Changes to a minibinder for a Streptomyces single-strand DNA-binding protein

Target, the Streptomyces single-strand DNA-binding protein: MQLAVLDAGAKDLRARLGHRDMALLGSVVRLHRELPYGPGAVTVAGYFDDRDGRRARRVRMSLDERDYGKAAEAHRRGDEVIVRGDVTAQSGVAGMENIVSFTVHHVSE

Starting binder: SKKRRRILLPLLRIAREGKPKGPFGLYLVAPSDPDNEIEIAEQASPDTVKAAQKKVDEFNKENGTDFRLIVKKV

Predicted structure:
Amino acid sequence: MQLAVLDAGAKDLRARLGHRDMALLGSVVRLHRELPYGPGAVTVAGYFDDRDGRRARRVRMSLDERDYGKAAEAHRRGDEVIVRGDVTAQSGVAGMENIVSFTVHHVSE
Amino acid sequence: SKKRRRILLPLLRIAREGKPKGPFGLYLVAPSDPDNEIEIAEQASPDTVKAAQKKVDEFNKENGTDFRLIVKKV
Repeated sequence: MQLAVLDAGAKDLRARLGHRDMALLGSVVRLHRELPYGPGAVTVAGYFDDRDGRRARRVRMSLDERDYGKAAEAHRRGDEVIVRGDVTAQSGVAGMENIVSFTVHHVSE
Repeated sequence: SKKRRRILLPLLRIAREGKPKGPFGLYLVAPSDPDNEIEIAEQASPDTVKAAQKKVDEFNKENGTDFRLIVKKV
């Protein structure tokens, strides 16, 4: 009973303070992976789709092997990416977790 | 491009805020790259489709652009 109530309260607080299910539109600016395969760390510089999306943000994330591959190719080609997930910080350098999708689209000139 | 970002961000927001979900995928096509469909939503509702189409139409009118919204039933 008390544990369930505390858990419900914590979830409500995170919902009020958190930025769940956000979309980030940007460019891959950093890649880091210790091995030549598997998951890796990526930084995307871009804009969130919320009311404050007018300011560019640098957003750190861990990607599984498939999405890291997409990020590496996007970085090499200079393509833009759309990333959806949960934002874990609001000031300075932000992070994203629970990445739902990582999609790449070409930037034509 | 700046114009592509300026239309993409509000469309992504419309898709994210659209609830309940529905049977439509939404894609944006820029006039400069007609073969590149940019995914906005996987499961948009009819109301979300209408809102997205309205936003695209308004943006095109205001900016003299020809972005197209593609709707696919899933």

All structures and effects described here are computed predictions of the interface, not measurements.

1. The first change is D33T, in a binder loop where the aspartate hydrogen-bonds to and rests against target S108. Predicted affinity is higher, and this variant becomes the parent. T33 keeps the contact without the hydrogen bond. Binder N36 now packs against target H106, while binder R4 loses its salt bridge to target E80. Removing a negative charge near the target's E109 may be what helps.

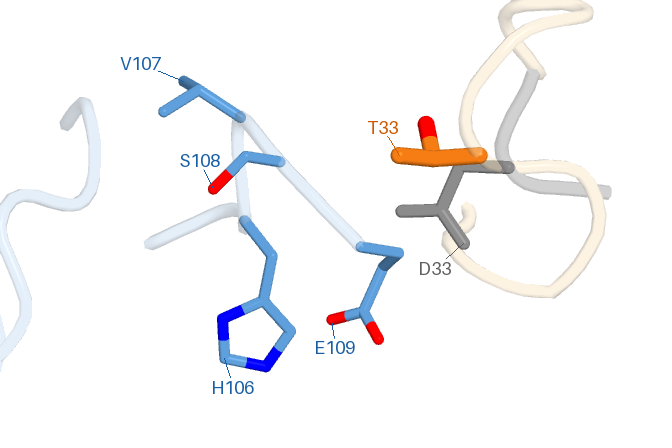
D33T beside target H106, V107, S108 and E109, with the old side chain gray, the new one orange and target residues blue. Each close-up shows one of several predicted models, with close polar atoms joined by dashes; the text follows the consensus of the predictions, so the two can differ.

2. R4K+R5L alters the binder's first helix. R4 hydrogen-bonds to the backbone of target H106 and touches V107, while R5 lies against target L25 and Y47. The modelled interaction gets much weaker, with no reliable binding mode. Lysine may not reproduce arginine's hydrogen bonding, but either change could be responsible.

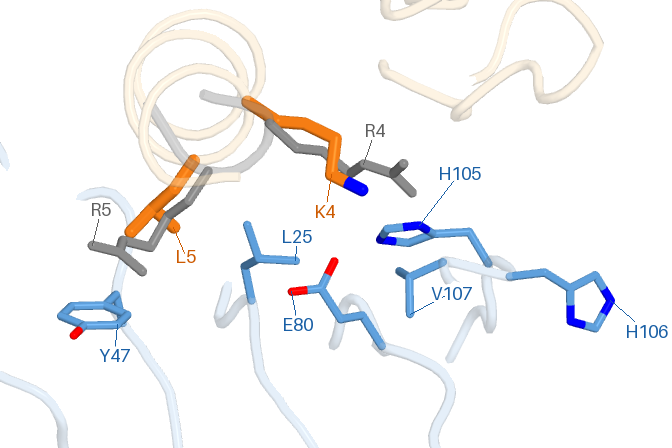
R4K+R5L with target L25, Y47, H106 and V107.

3. L8I+D66G pairs a helix leucine that touches target L25 with a loop aspartate that has no regular target contact. The modelled interaction gets stronger, and both changes are kept. I8 still meets L25, G66 stays off the interface, and binder I40 loses a backbone hydrogen bond to target R84. Isoleucine may fit this hydrophobic spot better, or glycine may relax its loop; the contacts don't settle it.

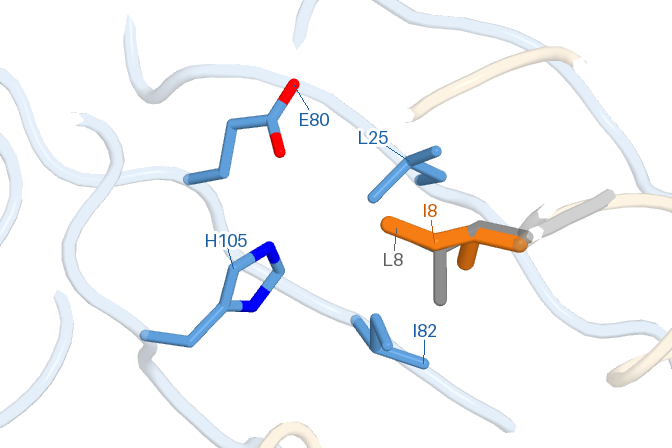
L8I near target L25, E80, I82 and H105.

4. R4Y+R16N replaces the arginine bonded to target H106, along with R16, which touches target D21 and M22 and forms a salt bridge with D49. Predicted affinity is far lower, and the binder has no dependable placement. Asparagine is short and neutral, so losing the salt bridge could contribute, as could the bulky ring at position 4.

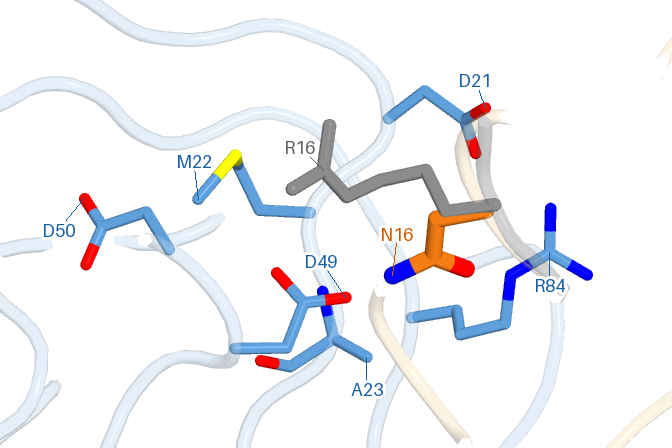
R16N, overlaid on the parent's pose, near target D21, M22 and D49.

5. R4L changes only the arginine that reaches the target's H106 backbone and V107. The modelled interaction becomes much weaker. L4 makes no lasting target contact, and binder N36 loses its contact with target H105. This isolates position 4, and suggests that it needs arginine's reach and hydrogen-bond donors.

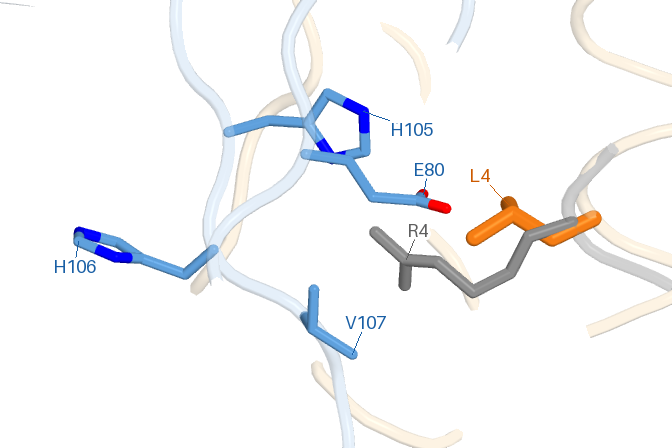
R4L with target E80, H105, H106 and V107.

6. In R5M+R16H, the binder exchanges the arginine lying on target L25 and Y47 and the one paired with target D49. The result is a far lower predicted affinity and no well-defined complex. Methionine could plausibly keep some packing, whereas short, mostly neutral histidine is a poor substitute in a salt bridge, though the effects can't be separated.

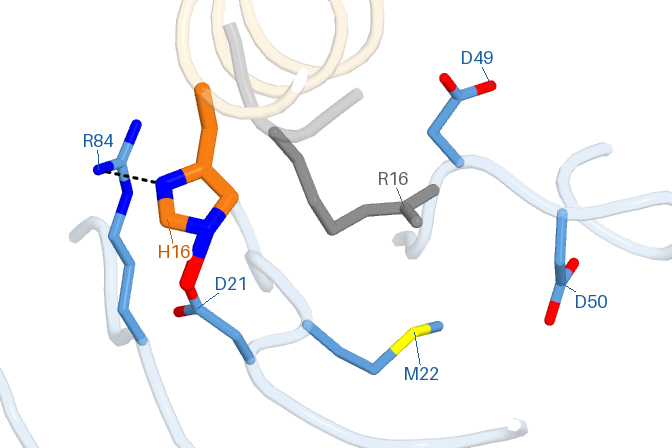
R16H near target D21, M22 and D49.

7. L9S+L12M changes two helix leucines. L9 sits on target L25, Y47 and D49, and L12 on target A23, D49 and I82. Predicted affinity is much lower, with no convincing docked arrangement. Serine probably leaves the hydrophobic patch poorly covered, and methionine may fit less snugly than leucine.

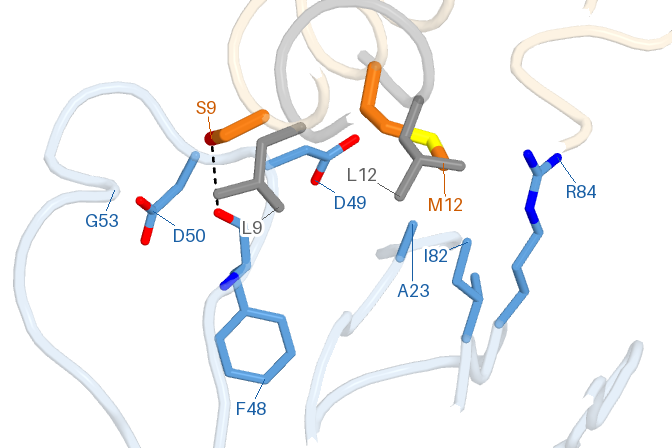
L9S+L12M with target A23, F48, D49 and I82.

8. R5W+K19R replaces the arginine on target L25 and Y47 and a loop lysine that forms a salt bridge with target D21. The modelled interaction gets weaker. W5 keeps the old contacts, adds target G26, G46 and E80, and hydrogen-bonds to E80. However, R19 has no stable target contact, and binder L9 loses touch with target D49. Those losses, or the missing charge at position 5, may outweigh the broader packing.

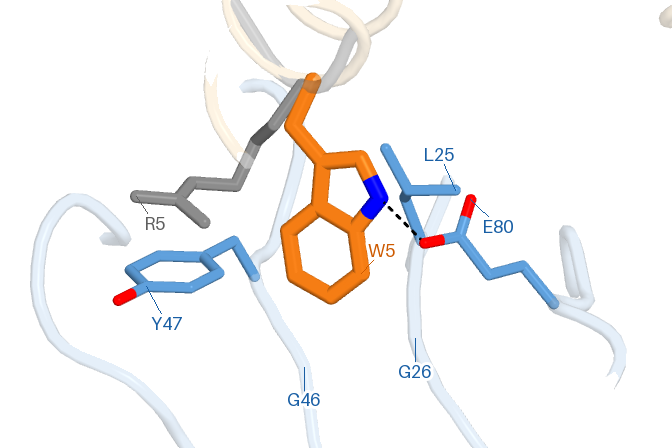
R5W among target L25, G26, G46, Y47 and E80.

9. L12A+R16E involves the leucine on target A23, D49 and I82 and the arginine paired with D49. Predicted affinity comes out far lower, and the binder's position is uncertain. Alanine likely leaves a gap, while glutamate would bring negative charge toward the target's D21 and D49.

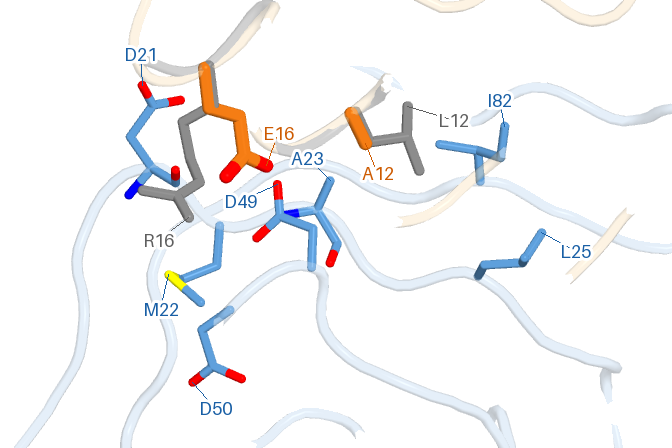
L12A+R16E, overlaid on the parent's pose, with target D21, A23, D49 and I82.

10. R5Q+K21L changes the arginine on target L25 and Y47, plus a binder loop lysine with no consistent target contact. The modelled interaction is much weaker. Yet Q5 still packs on both residues, and L21 remains off the interface, so the contacts don't explain the result. Both changes remove positive charge, which may matter against a site with several acidic residues.

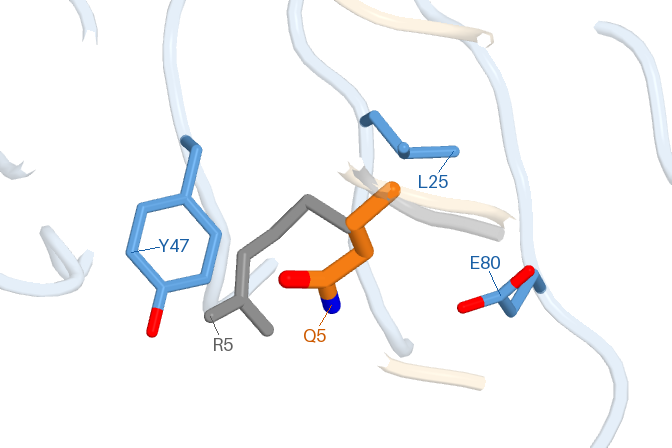
R5Q beside target L25, Y47 and E80.

11. R4H+L9N swaps out the arginine bonded to target H106 and the leucine on target L25, Y47 and D49. Predicted affinity is much lower, and no trustworthy pose emerges. Histidine may be too short to reach the backbone, and asparagine puts a polar amide against a largely hydrophobic surface.

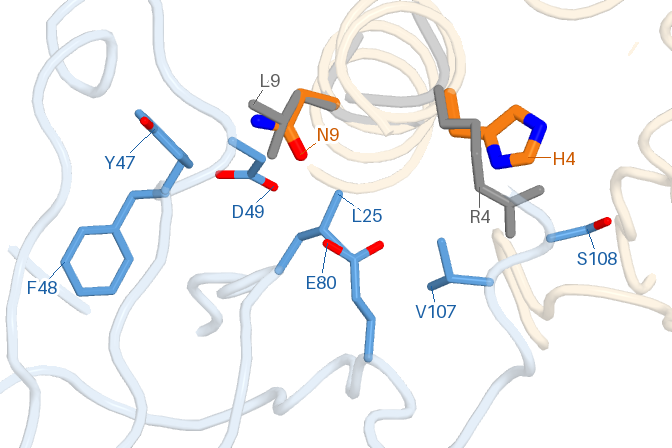
R4H+L9N with target L25, Y47, D49 and V107.

12. L9N+K21N makes the same change to the leucine on target L25, Y47 and D49, now alongside the noncontacting binder K21. Again the modelled interaction gets far weaker, without a settled binding mode. Lost hydrophobic packing at position 9 is the simplest explanation, although losing the lysine could also count.

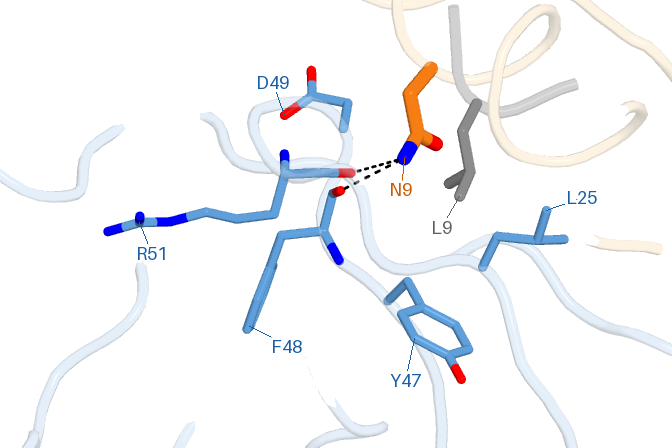
L9N near target L25, Y47, F48 and D49.

13. I8Y acts alone on the isoleucine touching target L25. The variant has a much lower predicted affinity and cannot be placed reliably. Both leucine and isoleucine fit here, so the tyrosine ring is probably too large for the space.

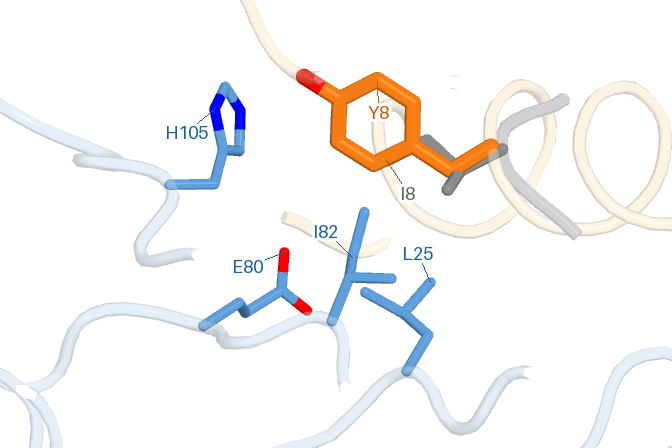
I8Y with target L25, E80, I82 and H105.

14. I8L+T33D restores two starting residues. In the parent, I8 touches target L25, and T33 rests on target S108 and E109. The modelled interaction gets much weaker. L8 still meets L25, but D33 only grazes target H106 and S108. This agrees with the preference for threonine in variant 1, and leaves isoleucine's own contribution unresolved.

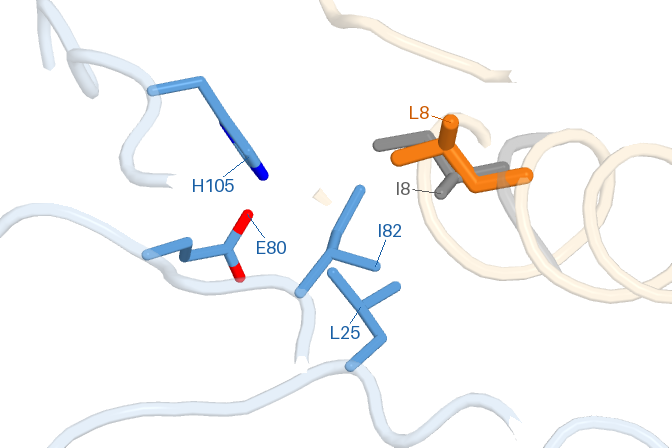
I8L near target L25, E80, I82 and H105.

15. L9M+N36Y changes the leucine on target L25, Y47 and D49, and a loop asparagine that touches target H105 and H106 and hydrogen-bonds to the H106 backbone. Predicted affinity is far lower, with no clear docking position. Methionine stays hydrophobic but differs in shape, and tyrosine may crowd the loop; either could be the cause.

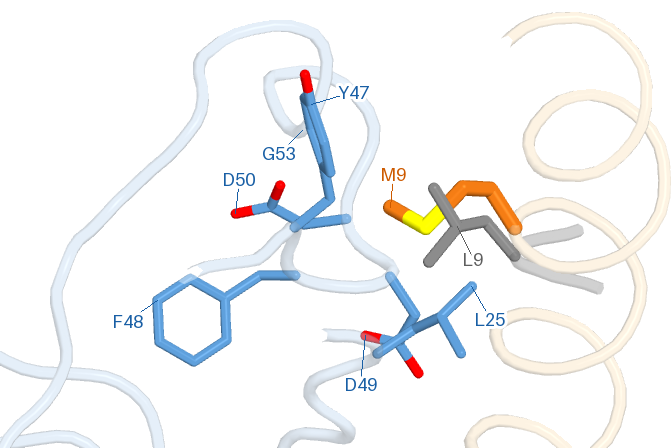
L9M, overlaid on the parent's pose, with target L25, Y47, F48 and D49.

16. N36S+E42T changes that same asparagine at target H105 and H106, together with a loop glutamate that makes no sustained target contact. Predicted affinity is higher, making this the new parent. S36 keeps the hydrogen bond and packing with H106, T42 stays off the interface, and binder T33 gains contacts with target H106 and V107. The smaller serine may let the loop sit closer, though removing the negative charge of E42 could also help.

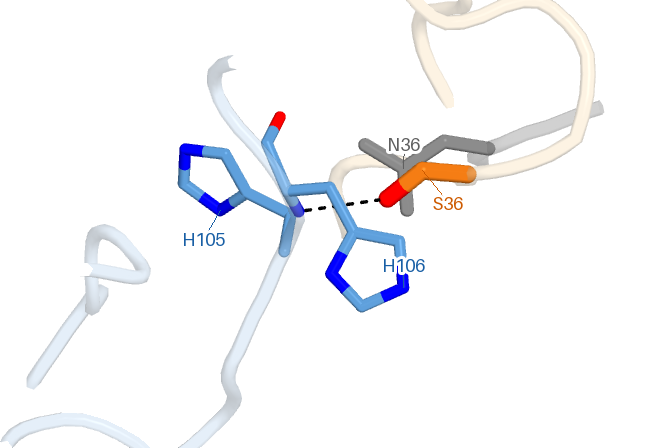
N36S beside target H105 and H106.

17. E39F+I40V falls in the binder's second strand, where E39 packs against target T103 and I40 only brushes target R84. The modelled interaction gets far weaker, leaving no credible pose. A large nonpolar ring may not suit the polar site by T103, or valine may disturb the binder's own packing.

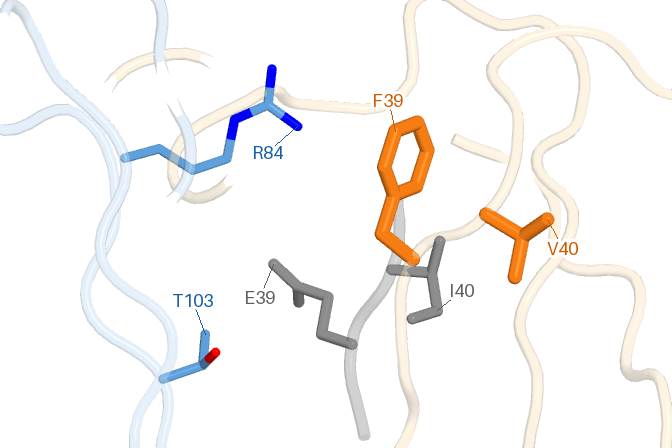
E39F+I40V, overlaid on the parent's pose, near target R84 and T103.

18. E37A+E39Y replaces a loop glutamate in marginal contact with target V104 and H105, and the glutamate on target T103. Predicted affinity is much lower, and the binding mode is unresolved. An aromatic residue at position 39 is common to this variant and the previous one, which makes it a suspect, though it is never tested alone.

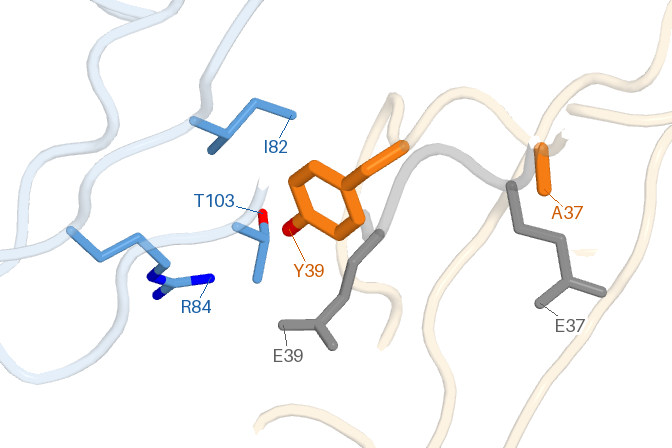
E37A+E39Y, overlaid on the parent's pose, with target I82, R84 and T103.

The best design is variant 16, which carries L8I+D33T+N36S+E42T+D66G. Its interface is confidently modelled, and its predicted affinity is far higher than that of the starting binder.

Final binder: SKKRRRIILPLLRIAREGKPKGPFGLYLVAPSTPDSEIEIATQASPDTVKAAQKKVDEFNKENGTGFRLIVKKV

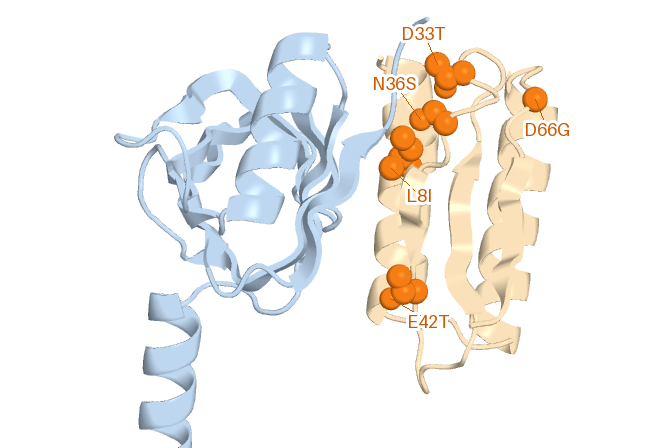
The final complex, with the target pale blue, the binder pale orange and side chains that differ from the start as orange spheres.

Against this target, the predictions favor a helix that lays medium-sized aliphatic side chains, I8, L9 and L12, across the target's A23, L25, Y47 and I82. Long, positive side chains flank them: binder R4 reaches the target's H106 backbone, R5 lies on L25 and Y47, and R16 pairs with D49. Binder R13 also touches D49, but sits near the like charge of target R51 and is untested.

Along the target's H106 to S108 stretch, the predictions favor small, neutral, polar residues, the binder's T33 and S36. Beside them, binder I38 and E39 rest on target H105 and T103.

The changes to avoid on single-change evidence are leucine at binder position 4, tyrosine at 8 and aspartate at 33. Paired changes also argue, less directly, against replacing R5, L9, L12 or R16, and against aromatic rings at 36 or 39.